The target is a bacterial thiamine pyrophosphate enzyme N-terminal TPP-binding domain-containing protein.

Target sequence: MDSKKAAQVIVQGLKKAGIDFVATLPDLKVVEVIGAVDGDPEIKHVPLCREEEGVGICAGAYLTGKKTALLMQNGVLLNSCNGLTTTCLQFQIPILLLVYYAGDFGDRGFTTVGSVTEPVLQGLGIRTYVLRKTEEVEEALRGAQILAEDSRRPVAVLLTKSVLGVK

Starting minibinder sequence: SLEEEREEAIKFFKDLREEYKKKNGSVDKEETKKELKKRNPDIYAALSGASNGKSIDIIIKLI

A model of the two together, with the target as the first chain:
Amino acid sequence: MDSKKAAQVIVQGLKKAGIDFVATLPDLKVVEVIGAVDGDPEIKHVPLCREEEGVGICAGAYLTGKKTALLMQNGVLLNSCNGLTTTCLQFQIPILLLVYYAGDFGDRGFTTVGSVTEPVLQGLGIRTYVLRKTEEVEEALRGAQILAEDSRRPVAVLLTKSVLGVK
Amino acid sequence: SLEEEREEAIKFFKDLREEYKKKNGSVDKEETKKELKKRNPDIYAALSGASNGKSIDIIIKLI
Repeated sequence: MDSKKAAQVIVQGLKKAGIDFVATLPDLKVVEVIGAVDGDPEIKHVPLCREEEGVGICAGAYLTGKKTALLMQNGVLLNSCNGLTTTCLQFQIPILLLVYYAGDFGDRGFTTVGSVTEPVLQGLGIRTYVLRKTEEVEEALRGAQILAEDSRRPVAVLLTKSVLGVK
Repeated sequence: SLEEEREEAIKFFKDLREEYKKKNGSVDKEETKKELKKRNPDIYAALSGASNGKSIDIIIKLI
């Protein structure tokens, strides 16, 4: 599946899960998803320049009544652990974490970041779903959002290159 | 308690949205930040992070 079609599947999955607010941090592997989010009139898109801001902005948007997702690369997730702990876990705030899984099995160049991604999420007590096929997206996003809202905690959905339709 | 502060913050933004509707979208951003910090100090600090309240500026615009 090409990356533009994969991006549309992801955005439609977000909408079906009830997501109406998406914050994004730039990354070449998710550029088509960012574009699809930005182009959707039913989603408030907030592009971010500073990776530390994403958690706080999504948490605040939740407090204003939004259903939020945060799109980022797993390296950015590592920088977000403090905010996830002191804001979302402490104050019981759900966020759907959409994490591009760089350095996943067989991925060159980011293997150290990839190797710690799931252990770090497990250590924070954040339920995590790794997707490897684009057709898993709709059900996974729906289920992850239900879990996040019911548990009042972040839930992570890891998006591999295969899901994103990128190399 | 932290749960009480969470619920107070949710109520704060609901009340602000109602005020915004009544006043043609005229909400004093700096006064809103001061009141949020005063009534919800721990969650204000968490939302602000290292950004010195810039995240809160974006959040207020959602109202």

Every structure and binding change described here is computed, and none is measured.

## Step 1: R6→Q + L62→V

When introduced into this binder, R6→Q + L62→V is predicted to impair binding severely. In the starting design, our first baseline, R6 on helix 1 hydrogen-bonds to target Y62 and the backbone of F91 and Q92. Binder L62, on helix 4, rests against target F21, K44 and A61. Both replacements are shorter and may not reach those partners, but the variant has no reliable bound structure, and neither substitution can be blamed alone.

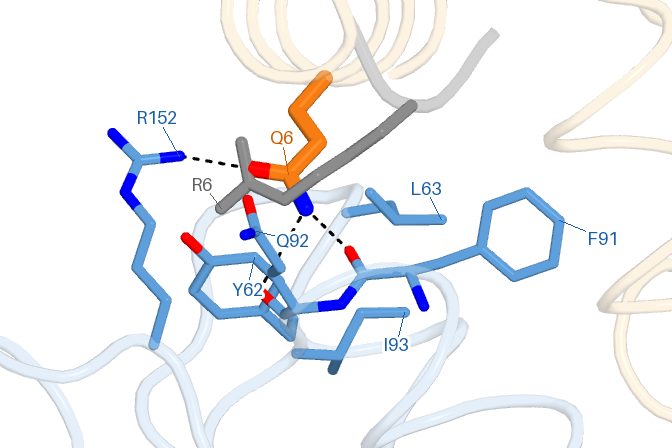
R6→Q, with the old side chain gray, the new one orange, and target residues including Y62, F91 and Q92 blue. Each close-up shows one of several predicted models, with close polar atoms joined by dashes; the text follows the consensus of the predictions, so the two can differ.

## Step 2: S55→K

The short version for S55→K: likely much worse binding. The small serine on helix 4 sits against target I57, and with lysine there the binder cannot be placed with confidence. Its neighbour K54 is already close to target R50, so one possible explanation is that another positive charge is unwelcome here.

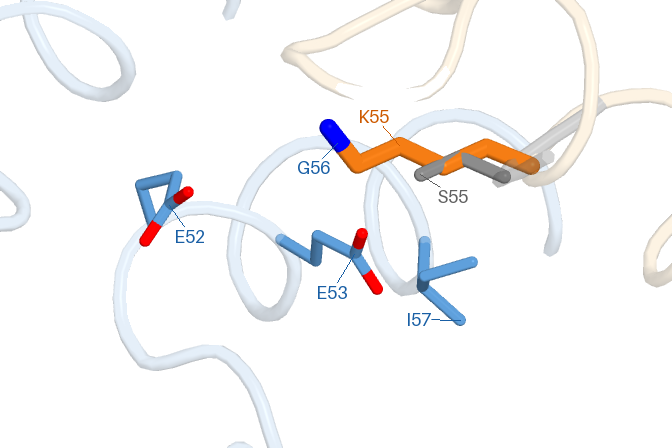
S55→K beside target E52, E53, G56 and I57.

## Step 3: I43→M + I58→N

Summary for I43→M + I58→N: a large predicted setback. I43 on helix 3 contacts target L63 and F91, while I58 on helix 4 lies against target I57. The new contacts are uncertain. Asparagine puts a polar amide where two hydrophobic side chains meet, which is plausibly costly, though the more flexible methionine may contribute too.

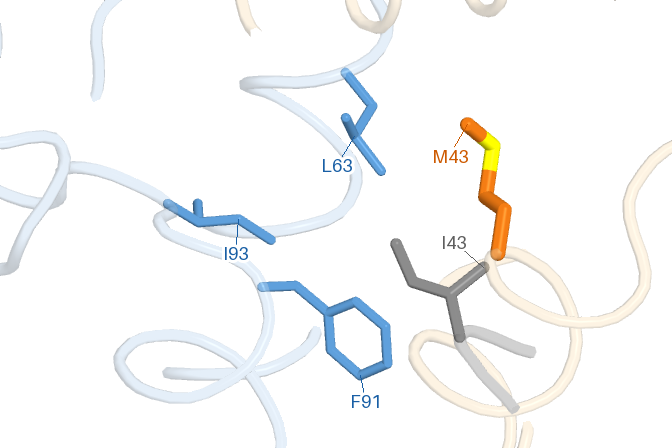
I43→M with target L63, F91 and I93.

## Step 4: E3→L + I43→R

Introducing E3→L + I43→R sharply weakens predicted binding. Leucine cannot keep the salt bridge between E3 on helix 1 and target R152, and arginine brings a charge to the hydrophobic patch at target L63 and F91. Either could do the damage, and there is no dependable model of the complex to consult.

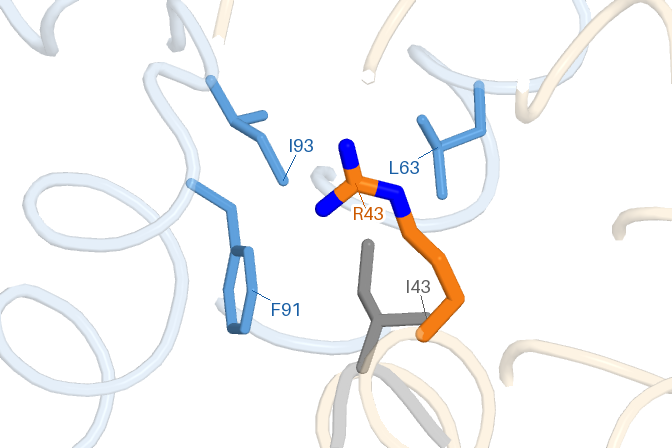
I43→R with target L63, F91 and I93.

## Step 5: I43→M + I59→L

In short, I43→M + I59→L likely means worse binding. I59 on helix 4 lies over target G60, where the lack of a side chain leaves the helix backbone as the contact surface. Both substitutions stay hydrophobic, yet no convincing bound arrangement emerges. That suggests shape matters, whether over G60 or at target L63 and F91.

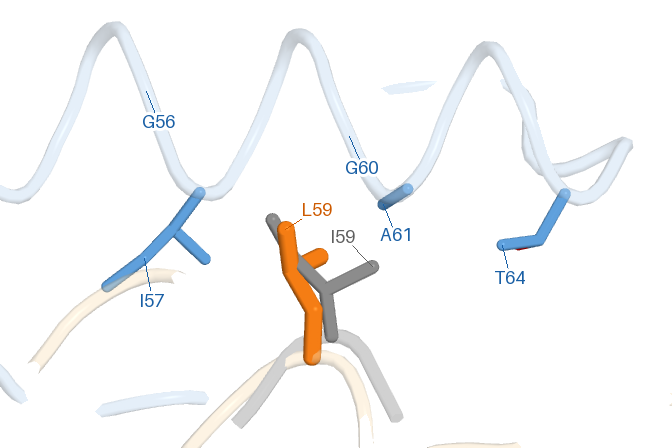
I59→L near target G60, A61 and T64.

## Step 6: I43→M + I63→Y

Summary for I43→M + I63→Y: a predicted setback. I63, the binder's last residue, touches target T64, and where the bulkier tyrosine would sit is unresolved. Methionine again replaces the isoleucine facing target L63 and F91. That makes it a suspect, but with a second substitution present its own effect is unknown.

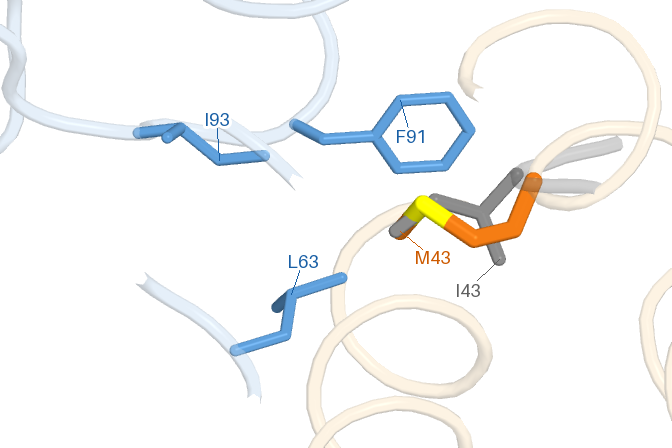
I43→M alongside target L63, F91 and I93.

## Step 7: R17→M

On its own, R17→M is predicted to impair binding greatly. R17 on helix 1 donates a hydrogen bond to the backbone of target T64. Methionine keeps much of the length but has neither the charge nor a side-chain donor. The variant's placement is uncertain, but losing that polar anchor is a reasonable explanation.

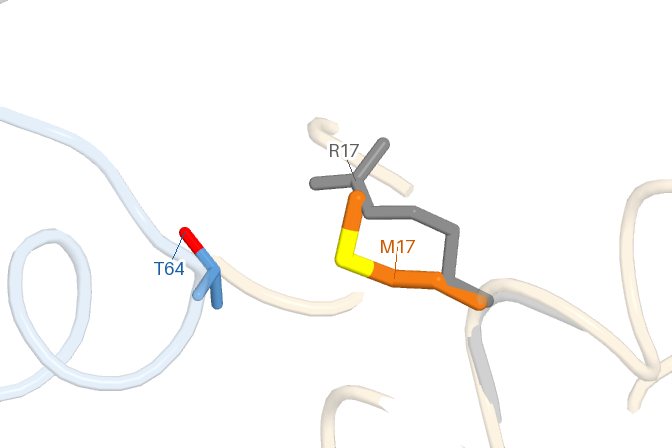
R17→M next to target T64.

## Step 8: R6→M + I43→M + A46→L

The short version for R6→M + I43→M + A46→L: likely worse binding. M6 contacts target F91 and I93 but gives up arginine's hydrogen bonds. M43 loses target F91 and only grazes L63. On helix 3, L46 keeps alanine's contact with target T87 and adds F91.

Elsewhere, binder S51 gains hydrogen bonds to the backbone of target E53 and I57, while binder F13 and L47 lose target T64 and A59, respectively. The gains apparently fail to cover the losses.

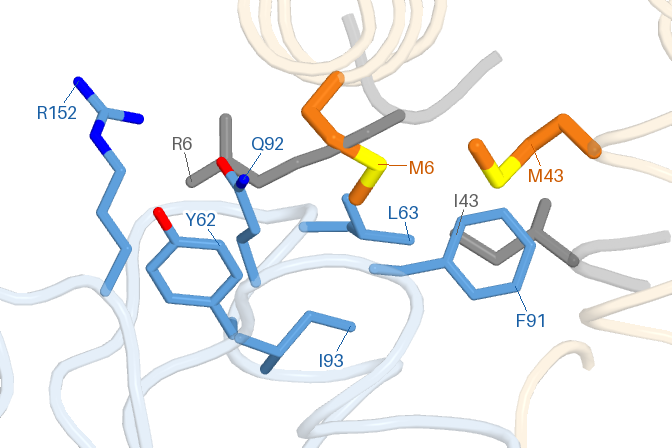
R6→M and I43→M among target Y62, L63, F91, Q92, I93 and R152.

## Step 9: L2→Y + I43→L + S55→V

Summary for L2→Y + I43→L + S55→V: a major setback in predicted binding. L2, at the start of helix 1, leans on target Q90 and F91. Binder I43 shares that F91, and binder S55 meets target I57. The substitutions disturb both ends of the interface, and without a trustworthy complex the contacts cannot say which matters.

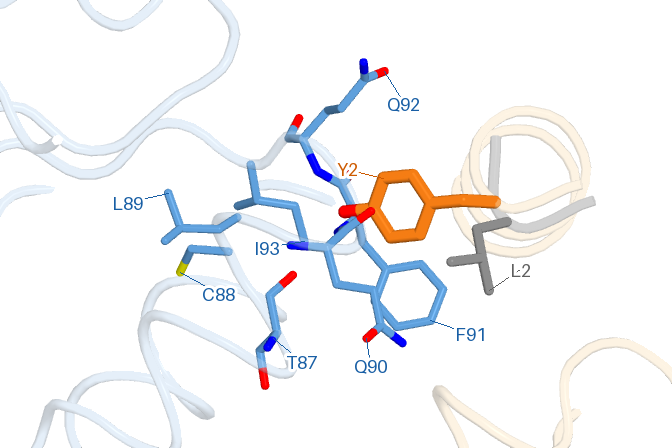
L2→Y, overlaid on the baseline's pose, near target Q90, F91 and Q92.

## Step 10: E7→R + L62→F + I63→R

Putting E7→R + L62→F + I63→R into the binder is expected to impair binding. E7 on helix 1 just brushes target R152, so reversing its charge could cause repulsion. The other substitutions add bulk near target F21, K44 and A61, and charge near T64. These are guesses, since the variant docks unreliably. The starting design remains the baseline.

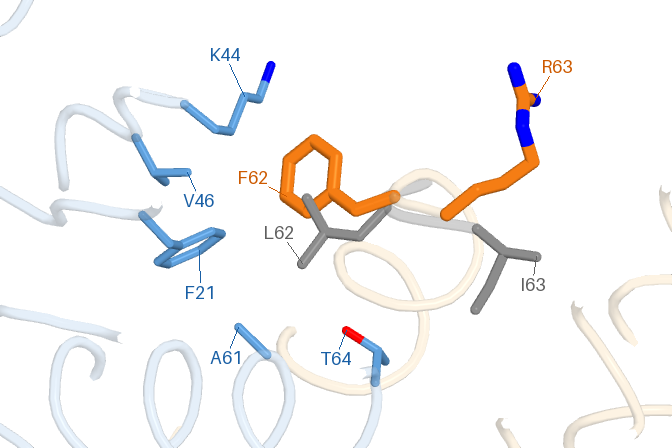
L62→F and I63→R with target F21, K44, V46, A61 and T64.

## Step 11: I59→T

The short version for I59→T: likely better binding. Threonine covers target G60 as isoleucine does, keeping the branch at the beta carbon in a smaller, more polar side chain. Binder E7 gains a salt bridge to target R152, and binder R6 and A9 settle against target Y62 and L63, respectively. Binder K54 is no longer close to the like charge of target R50, although binder L47 loses target L63.

A compact residue over the glycine may let the whole binder seat better. This variant becomes the baseline.

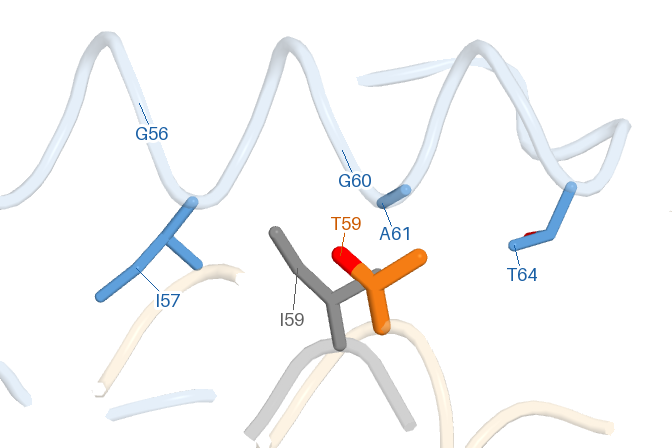
I59→T near target G56, I57, G60, A61 and T64.

## Step 12: I10→K

Summary for I10→K: a computed setback. Lysine on helix 1 still touches target L63, but a flexible, charged side chain is probably a poorer partner for leucine than isoleucine is. Binder R6 also loses its hydrogen bond to target Y62, while binder S55 gains one to the backbone of target I57. The baseline keeps I10.

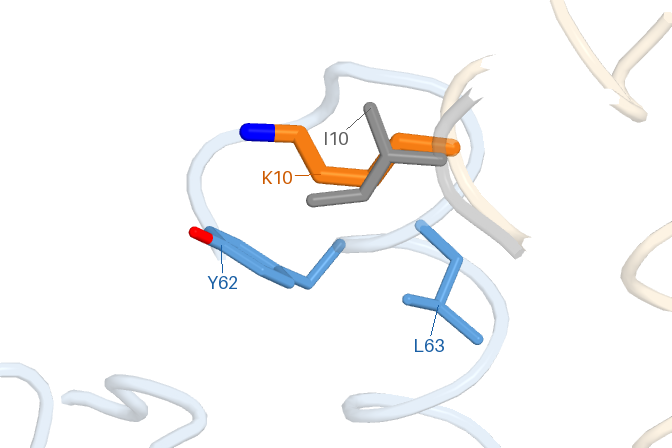
I10→K beside target Y62 and L63.

## Step 13: L2→P + L36→F + D42→N

When introduced together, L2→P + L36→F + D42→N greatly improves predicted binding. P2 keeps leucine's contacts with target Q90 and F91, and proline is generally well tolerated at the start of a helix. F36 on helix 2 just reaches target L63, where leucine has no consistent contact. N42 on helix 3 stays against target F91 but drops the negative charge, which may suit an aromatic neighbour.

Binder R6 trades target Y62 for I93, binder K54 and S55 gain contacts with target I57, and the salt bridge from binder E7 disappears. These modest shifts do not readily explain so large a gain. All three substitutions carry forward, with the credit undivided.

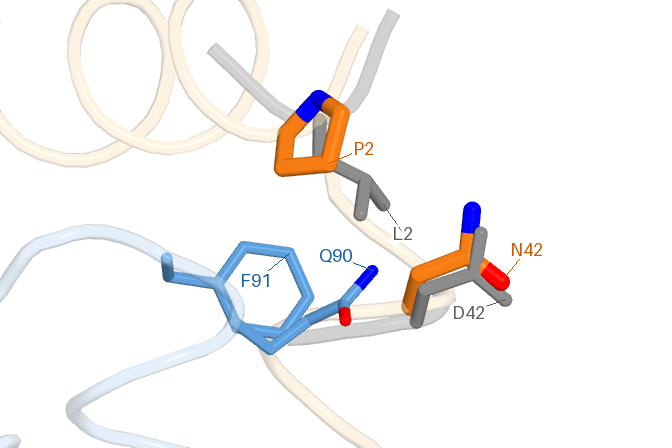
L2→P and D42→N with target Q90 and F91.

## Step 14: A50→Q + S55→F

In short, A50→Q + S55→F likely gives better binding. A50 on helix 3 hardly reaches target E52, whereas Q50 lies against target G83 and T87 and hydrogen-bonds to the G83 backbone. Its own backbone also bonds to that of target G56. F55 gives up serine's hydrogen bond to target I57 and only skims G56, I57 and G60.

Nearby, binder L47 takes over target T87 from binder A46, and binder S51 and N52 meet target G56 and E53, respectively. The contacts point toward glutamine as the useful substitution, but it is not tested alone. Both join the baseline.

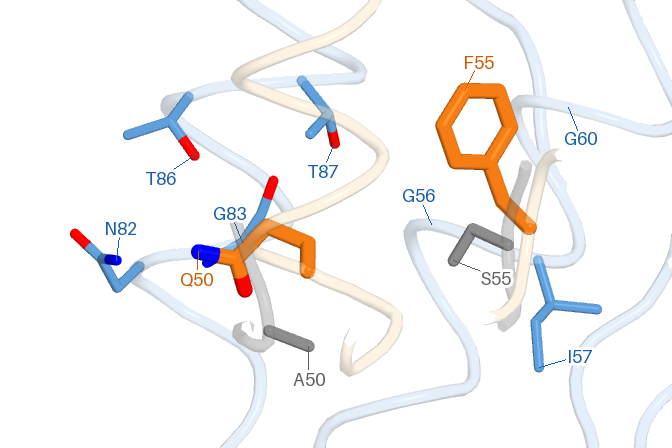
A50→Q and S55→F with target residues including G56, I57, G83 and T87.

## Step 15: I43→L + F55→V + I58→F

Summary for I43→L + F55→V + I58→F: a predicted setback. Locally, little looks amiss. L43 keeps target L63 and F91, V55 sits more firmly on target G56 and I57, and F58 adds target F21 to V46 and I57. However, binder L47 loses target A59 and T87, and binder Q50 loses its backbone bond to target G56. Closer packing by helix 4 may come at the expense of helix 3. The baseline stands.

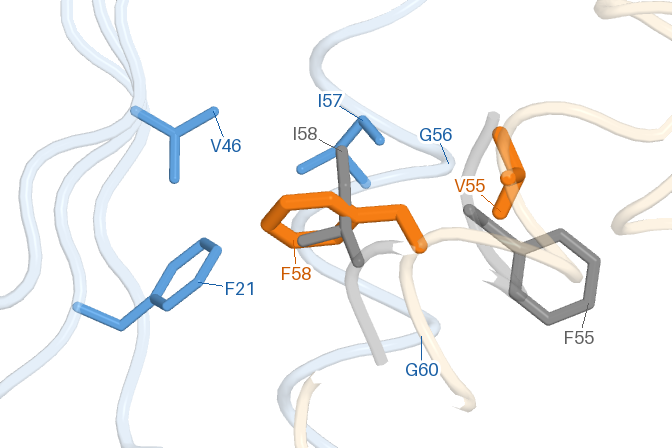
I58→F and F55→V with target F21, V46, G56, I57 and G60.

## Step 16: R17→K + A46→I + F55→V

Added to the baseline, R17→K + A46→I + F55→V is predicted to impair binding. K17 preserves the hydrogen bond to target T64, position 46 switches from target F91 to T87, and V55 again presses on target G56 and I57. Binder L47 and Q50 lose the same contacts as in step 15. The shared valine is a plausible cause, though neither step isolates it, and none of these substitutions is kept.

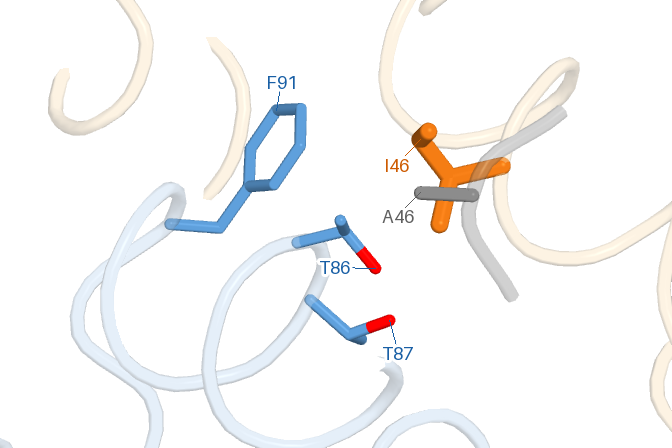
A46→I beside target T86, T87 and F91.

## The resulting design

The best design is the one from step 14, carrying L2→P + L36→F + D42→N + A50→Q + S55→F + I59→T. It is predicted to bind far better than the start, and its interface is modelled with confidence.

Final sequence: SPEEEREEAIKFFKDLREEYKKKNGSVDKEETKKEFKKRNPNIYAALSGQSNGKFIDITIKLI

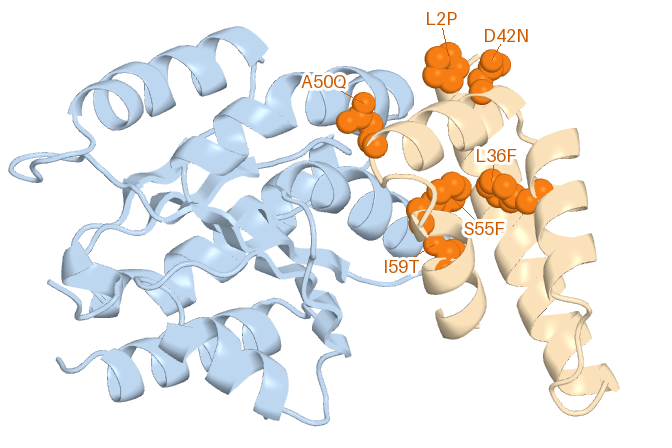
The final complex, with the target pale blue, the binder pale orange and side chains that differ from the start as orange spheres.

## What this target wants

The predictions favor hydrophobic cover for target L63 and F91, supplied by binder P2, A9, I10, F13, I43 and A46. Every variant replacing I43 fares worse, although each carries other substitutions too. Binder L47, I58 and L62 extend the nonpolar surface to target A59, I57 and F21, respectively.

They also favor hydrogen-bond donors that reach the target's backbone: binder R6 to Q92, R17 to T64 and Q50 to G83. Salt bridges from binder E3 to target R152 and binder K54 to target E53 accompany these. Over target G60, a compact threonine is preferred at binder position 59.

The clearest things to avoid in the binder, each predicted to hurt on its own, are lysine at 10 or 55 and methionine at 17. More tentatively, the predictions argue against polar residues at 43 or 58, and against extra packing on helix 4 that costs L47 and Q50 their contacts.